# Nanobody variants against a DUF5376 family protein

How does a nanobody grip a surface where greasy and charged side chains lie side by side? The site on this target, a DUF5376 family protein from Pseudomonadota, mixes aromatic rings and valines with glutamates and arginines. A binder has to cover the nonpolar groups without stranding the polar ones. All structures and binding effects described here are computed predictions, not measurements.

The target sequence, possibly one domain of the protein: MEIKFTTRFVEVWHKRIHDIEFEYNTEPINALYCYLRELSYNLEFAKEILSQLDSNKLFDIDFSSSYWGVDITDDKFKIYSLMDENDTENQTTLTKHEFRTVIFEWIAFLKNPPNEGYEKLVSMN

The starting nanobody: QVQLVESGGGLVQAGGSLRLSCAASGFRLVYYDTAWYRQAPGKEREWVAAIQGFSSTTKYADSVKGRFTISRDNAKNTVYLQMNSLKPEDTAVYYCYVEGRRSYWGQGTQVTVSA

Co-folded model of the target and the binder:
């Protein structure tokens, strides 16, 4: 799966933000999109997630945000809505490698200002 | 299949109150930035109030600060605009606007404040 980190001007707040595009999918918001967007409002939590992924304590930690749960089963990371746990349209399952890759790259991307034209392609394969 | 249904507009005397509602279907408002805009006859559409997606952070135009309150009920998937101490200058069509990867405008609801 290939995703693009980018920026978008938000009219409501009159400012540019860090954003995510799925290159072949301009369709409805998905769980991975929403989870990453929520992490952008809590960079310290994102950094803690990465720190824990790089330790041997993976199964003892809760990566859930305020609105998105993360279930870890057999090295699979399922991201699902805490607002509606039966909404399968808003679920994403990643391997540990894919999950670590996207979190690492998102943290790195968030460290720079969201200037126009600031982009990065990320391959999770 | 996304819908925004606005309600609560009407005619009210100056000093009165109205509560506008914007109910969404087909997506969860909590994941998007939502704003109220208004447009009086012969004027440009102006931003009134906003509530941030993924949080409860709000912001208001100076002209309504202290009189208007935006809120979101996540269980009802509805954003509200409580309008108190209404003035004739608040007379306008009020629009719900949802901004994200998808952006939608409501059809508007008329608010008329008589002297």
């Amino acid at each position: 799966m290939e995703i693009k980190f980018t920026t978008r001007f938000v009219e409501v707040w009159h400012k540019r933000i860090h954003d995510i595009e799925f290159e072949y999918n301009t369709e409805p918001i998905n769980a991975l999109y929403c989870y990453l967007r929520e992490l952008s409002y809590n960079l310290e939590f994102a950094k803690e997630i990465l720190s824990q992924l790089d330790s041997n304590k993976l199964f003892d930690i809760d990566f859930s945000s305020s609105y998105w749960g993360v279930d870890i089963t057999d090295d699979k990371f399922k991201i699902y809505s805490l607002m509606d746990e039966n909404d399968t349209e808003n679920q994403t399952t990643l391997t540990k490698h894919e999950f670590r890759t996207v979190i690492f790259e998102w943290i790195a991307f968030l460290k720079n200002p969201p200037n126009e034209g600031y982009e990065k392609l990320v391959s999770m394969n | 299949q996304v819908q925004l249904v606005e309600s609560g507009g009407g005619l009210v005397q100056a000093g009165g109150s109205l509560r506008l509602s914007c109910a969404a279907s087909g997506f969860r408002l909590v994941y998007y930035d939502t704003a109220w805009y208004r447009q009086a006859p012969g004027k440009e559409r102006e931003w009134v109030a906003a509530i941030q997606g993924f949080s409860s952070t709000t912001k208001y135009a100076d002209s309504v600060k202290g009189r208007f309150t935006i809120s979101r009920d996540n269980a009802k998937n509805t954003v509200y605009l409580q309008m108190n101490s209404l003035k004739p200058e608040d007379t306008a069509v009020y629009y719900c606007y949802v901004e994200g990867r998808r952006s939608y405008w409501g059809q508007g609801t008329q608010v008329t404040v008589s002297a």

Residues are numbered sequentially along each chain rather than by an antibody scheme, and every mutation is in the nanobody. In the starting model, the nanobody's D33, A35, W47, A50, Q52, K59, Y97 and E99 gather around the target's helical V12 and W13. Its Y31 and F54 meet a second patch, formed by the target's C34, R37, E38, Y41 and W68. Each variant is built on the best design so far and compared with it.

1. G53A is predicted to strengthen binding. In CDR2, glycine only grazes the target's Y41, while alanine lightly touches R37 as well, and the nanobody's D33 gains packing on target V10. With so little new contact at the methyl group, the benefit may come partly from a less flexible loop. G53A is carried forward.

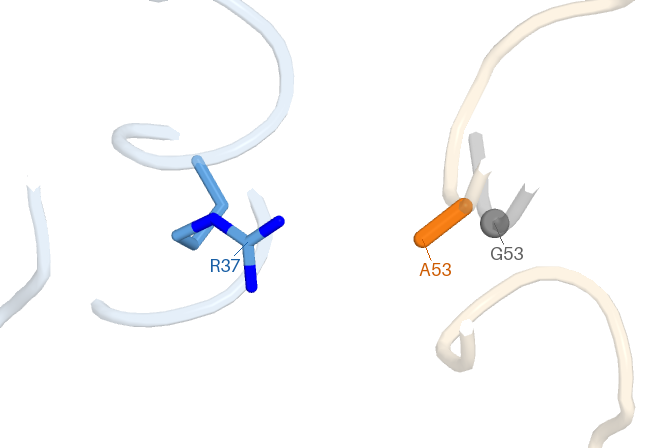
G53A near target R37, with the old side chain in gray, the new one in orange and the target's residues in blue. The close-ups each come from a single predicted structure, whose polar contacts are dashed; the text goes by what most predictions agree on, which may be fewer bonds.

2. D33S gives much lower predicted affinity. This CDR1 aspartate lies against the target's V10, V12 and W13 and hydrogen bonds to W13. Serine keeps the bond but loses the packing, and the nanobody's E99 also stops packing on V12. The hydrogen bond alone is apparently not enough, and the position seems to need aspartate's fuller shape or its charge.

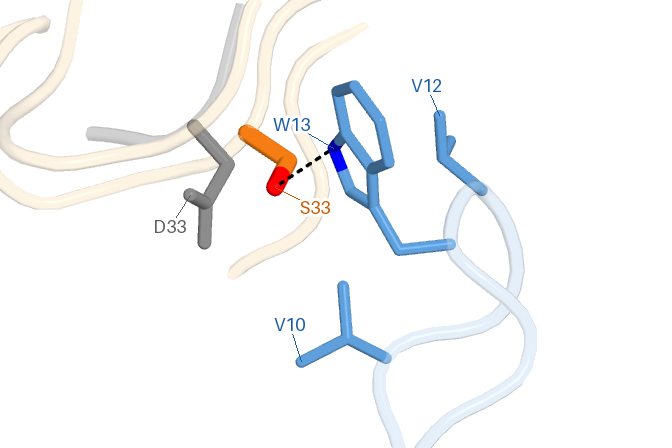
D33S with target V10, V12 and W13.

3. R101Y is expected to reduce affinity. In the best design so far, this CDR3 arginine forms a salt bridge with target D19, hydrogen bonds to the backbone of I20 and rests against E21. Tyrosine lies on the target's I29 and Y33 instead. Nonpolar packing there seems a poor exchange for a positive charge that can reach an acidic strand.

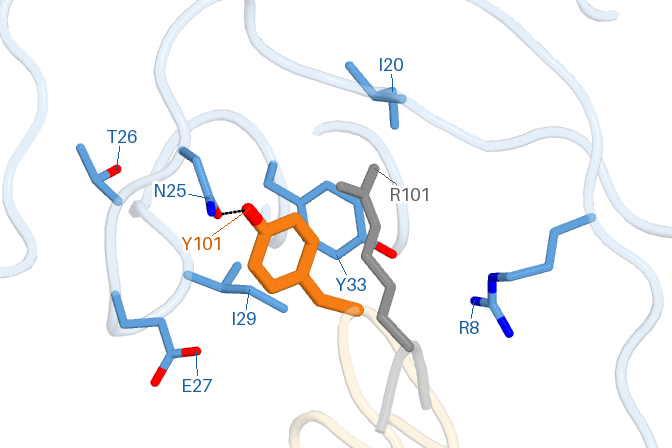
R101Y with target residues including I20, I29 and Y33.

4. With E99R, predicted binding is far weaker. The CDR3 glutamate runs along the target's V10, E11 and V12 and hydrogen bonds to the backbone of E11 and V12. The variant cannot be placed reliably on the target, so its contacts are unknown. A carboxylate accepts hydrogen bonds from backbone amides, a role that the longer, positive arginine side chain presumably cannot fill.

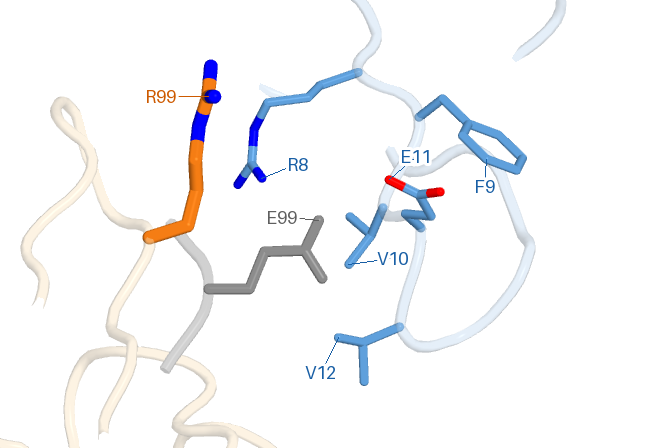
E99R with the target stretch from R8 to V12.

5. Y32L/F54S is predicted to weaken binding greatly. Y32 in CDR1 only brushes the target's P28 and I29, whereas F54 in CDR2 covers its C34, R37, E38 and Y41. The modelled complex is too uncertain to show new contacts. Loss of the broad phenyl ring is a plausible cause, but this pair cannot separate it from the change at position 32.

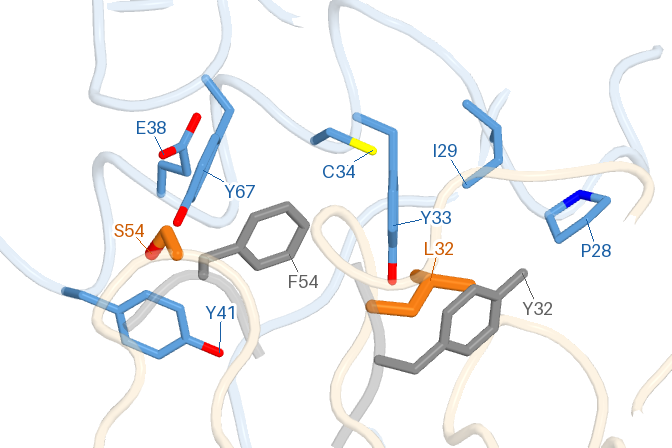
Y32L/F54S with target residues including P28, I29, C34, E38 and Y41.

6. For Y31F/Y32W, predicted affinity is lower. Without its hydroxyl, the CDR1 ring at position 31 still meets the target's C34 and W68 but leaves I29. Tryptophan at 32 turns a glancing contact into packing on target I29 and Y33. Elsewhere, the nanobody's N74 loses packing on M83 and its R101 on E21. Added aromatic surface does not guarantee a better fit, though neither mutation can be blamed individually.

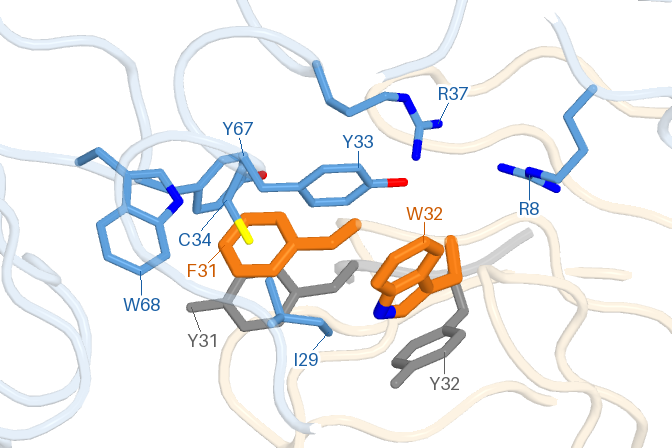
Y31F/Y32W with target residues including I29, Y33, C34 and W68.

7. F54I is inferior by the score. Isoleucine keeps the target's R37 and Y41 but gives up C34 and E38. The nanobody's Y31 adjusts, gaining contacts with R37 and E38 and trading its packing on W68 for a hydrogen bond, while V30 leaves target Y67. Being hydrophobic seems insufficient here, since a flat ring spans more of this helix than a short, branched chain.

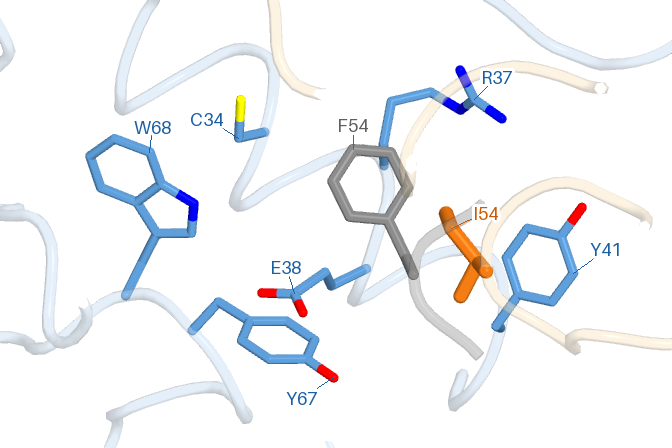
F54I with target residues including C34, R37, E38 and Y41.

8. T58S/G100D weakens predicted binding. Position 58 in CDR2 skims target W13 both before and after, and position 100 in CDR3 does the same with R8, so the new aspartate forms no salt bridge. Among other losses, the neighbouring E99 gives up its hydrogen bond to the target's V12 backbone. CDR3 may be disturbed, but the effects of the two mutations cannot be separated.

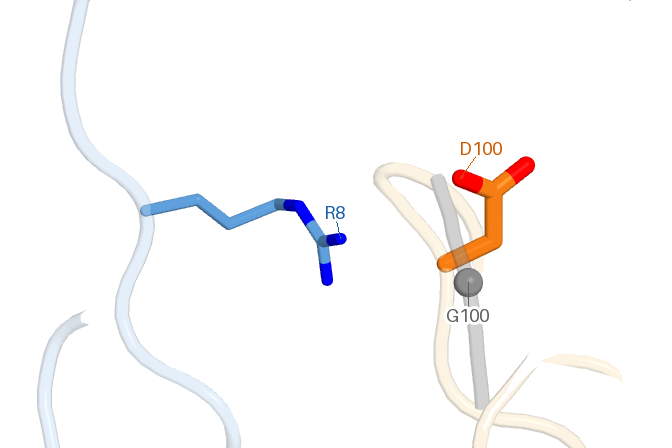
The G100D mutation with target R8.

9. G100S on its own is also expected to reduce affinity. Serine, like glycine, makes only marginal contact with target R8, and the nanobody's F54 adds packing on Y67. These contacts do not explain the decline. Both this variant and the previous one are consistent with a loop that needs glycine's backbone freedom.

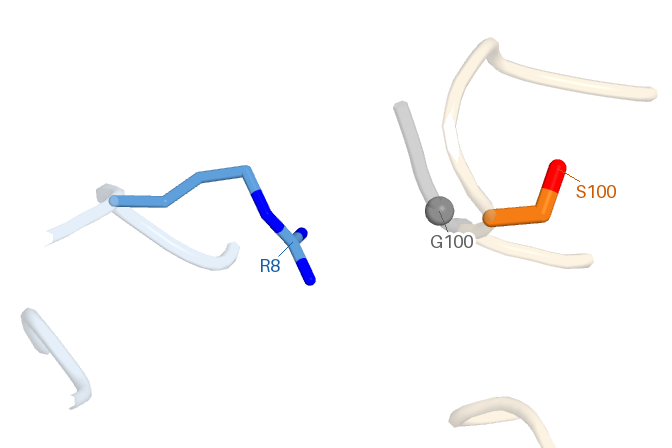
G100S with target R8.

10. I51F sharply lowers predicted affinity. Either side chain at this CDR2 position hardly meets target W13, but the nanobody's D33 loses its packing on V10, V12 and W13. New contacts, including a salt bridge from its E99 to target R8, do not compensate. Position 51 usually points into a nanobody's core, so the larger ring may displace the residues that do face the target.

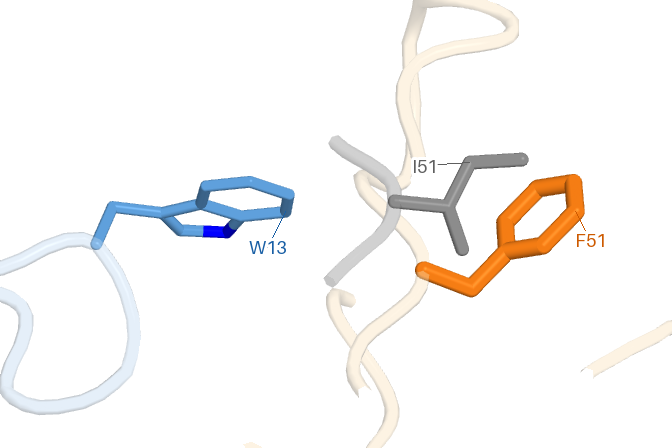
I51F with target W13.

11. T34I/S56G is predicted to strengthen binding. Position 34 in CDR1 stays at the fringe of target V12, and position 56 in CDR2 has no consistent target contact either way. The nanobody's R101 even loses its hydrogen bond to the I20 backbone, so contacts do not account for the gain. Isoleucine might improve internal packing, or glycine might ease a turn. Both mutations are kept.

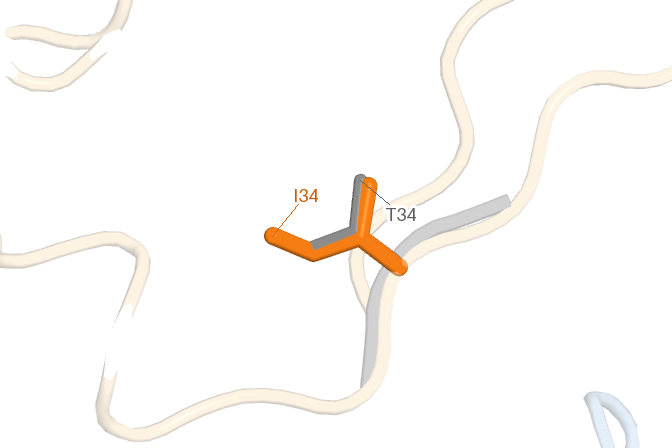
The T34I mutation, with no target residue close enough to be drawn.

12. R28Y/R102G leaves predicted binding much weaker. Tyrosine at 28 in CDR1 preserves arginine's packing on target M83 but cannot make its salt bridge with D84. Glycine at 102 in CDR3 loses a faint contact with target E27. Removing two positive charges may be costly against an acidic target, although the share of each mutation is unknown.

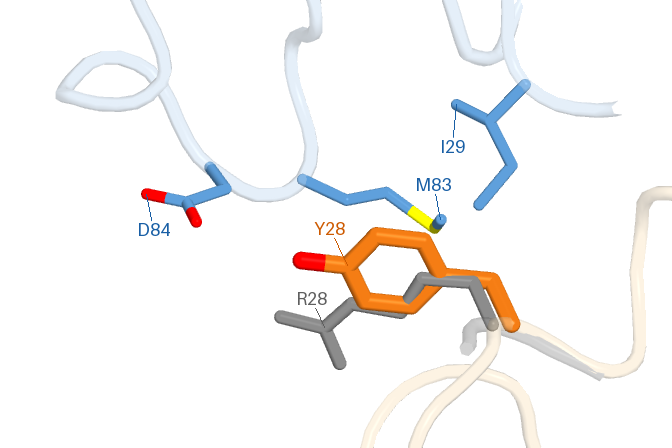
The R28Y mutation with target I29, M83 and D84.

13. Q52V/F54G is far inferior by the score. In CDR2, Q52 spans the target's W13 and Y41, and F54 lies across the helix from C34 to Y41. With both shortened, no dependable binding arrangement emerges. The pair probably strips too much surface from the loop, in keeping with the other replacements of F54, but Q52V is not tested alone.

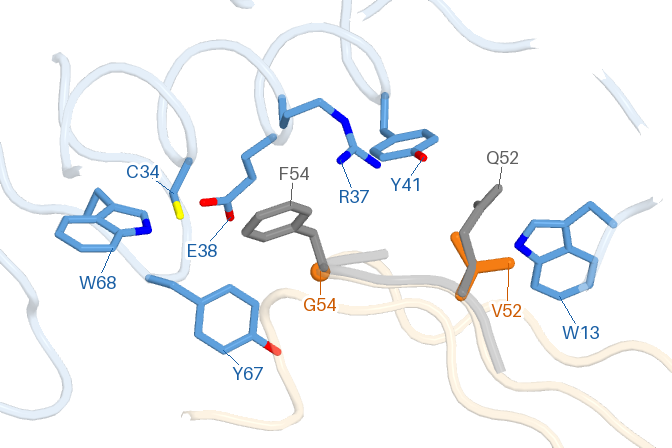
Q52V/F54G laid onto the earlier design's pose, with target residues including W13, C34, R37, E38 and Y41.

14. R102N leaves predicted affinity essentially unchanged. Asparagine grazes target E27 just as arginine does, and the nanobody's R101 regains its hydrogen bond to the I20 backbone. The charge at 102 therefore seems dispensable, which suggests that R28Y/R102G suffers from the change at 28 or from glycine itself. The best design so far retains R102.

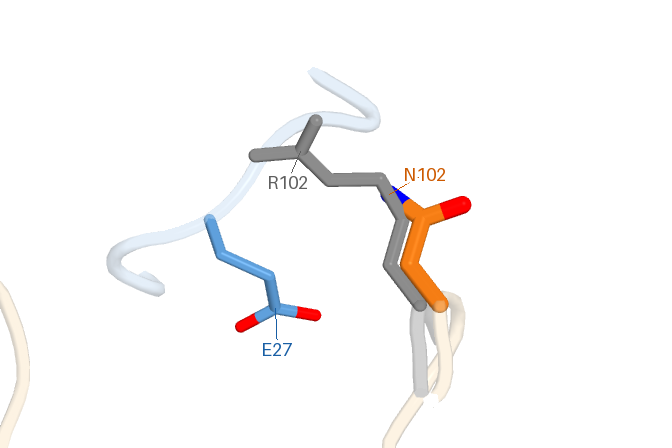
R102N with target E27.

15. A35F is expected to reduce affinity severely. Phenylalanine at this CDR1 position still packs on target V12, as alanine does, but the nanobody shifts on the target. Its D33 loses packing on V10 and V12, and its V30 comes away from M83. The space around V12 appears to have room for a methyl group but not a ring.

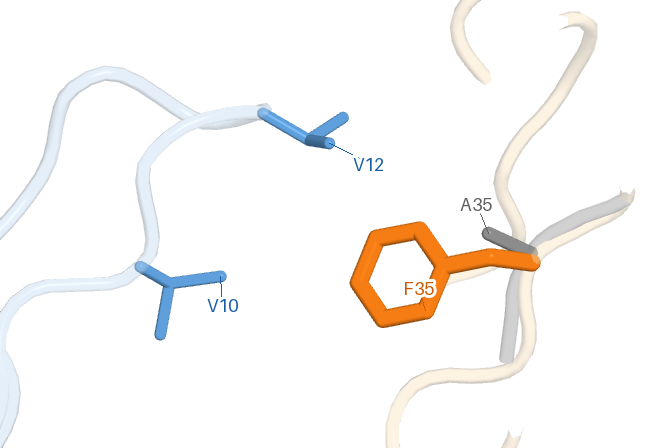
A35F with target V10 and V12, the old binder laid onto the new pose.

16. With S55T, predicted affinity is higher. Serine and threonine at this CDR2 position both rest on target Y41, and the nanobody's R101 gains packing on target Y33. Threonine keeps the hydroxyl and adds a methyl group, which may fit the tyrosine ring more closely or steady the loop. S55T is kept.

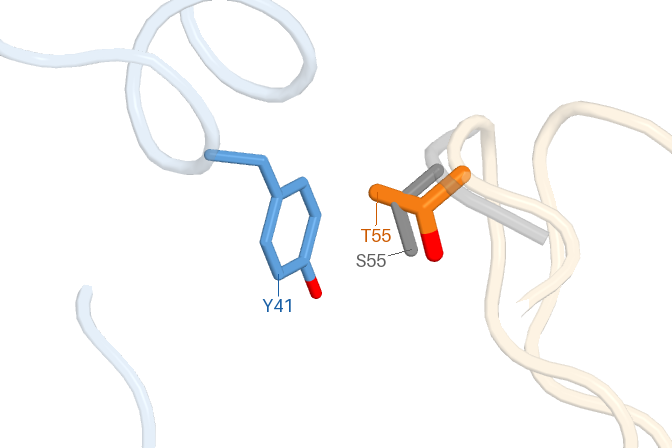
S55T with target Y41.

The best design overall carries T34I/G53A/S55T/S56G. Its predicted binding is much stronger than that of the starting nanobody, and its interface is modelled with confidence.

Its sequence: QVQLVESGGGLVQAGGSLRLSCAASGFRLVYYDIAWYRQAPGKEREWVAAIQAFTGTTKYADSVKGRFTISRDNAKNTVYLQMNSLKPEDTAVYYCYVEGRRSYWGQGTQVTVSA

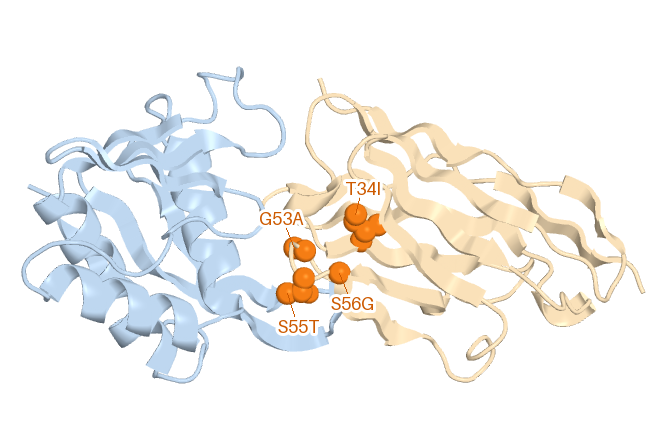
The final complex, with the target in pale blue, the nanobody in pale orange and the side chains that differ from the start as orange spheres.

The predictions favor a binder that closely surrounds the target's V10 to W13. That means aspartate at nanobody position 33 for packing and a hydrogen bond to W13, glutamate at 99 for the target backbone, and a small alanine at 35 against V12. W47, A50, K59 and Y97 complete this region in the model but are untested. On the second patch, the predictions favor a flat aromatic ring at 54, alanine at 53 and threonine at 55, with Q52 and Y31 retained beside them.

Around these anchors, the models prefer arginine over tyrosine at 101, glycine at 100, and I34 together with G56. Arginine at 28 is worth keeping on less direct evidence, while 102 tolerates asparagine. The changes to avoid are bulky rings at 35 or 51, a charge reversal at 99, and smaller side chains at 33 or 54.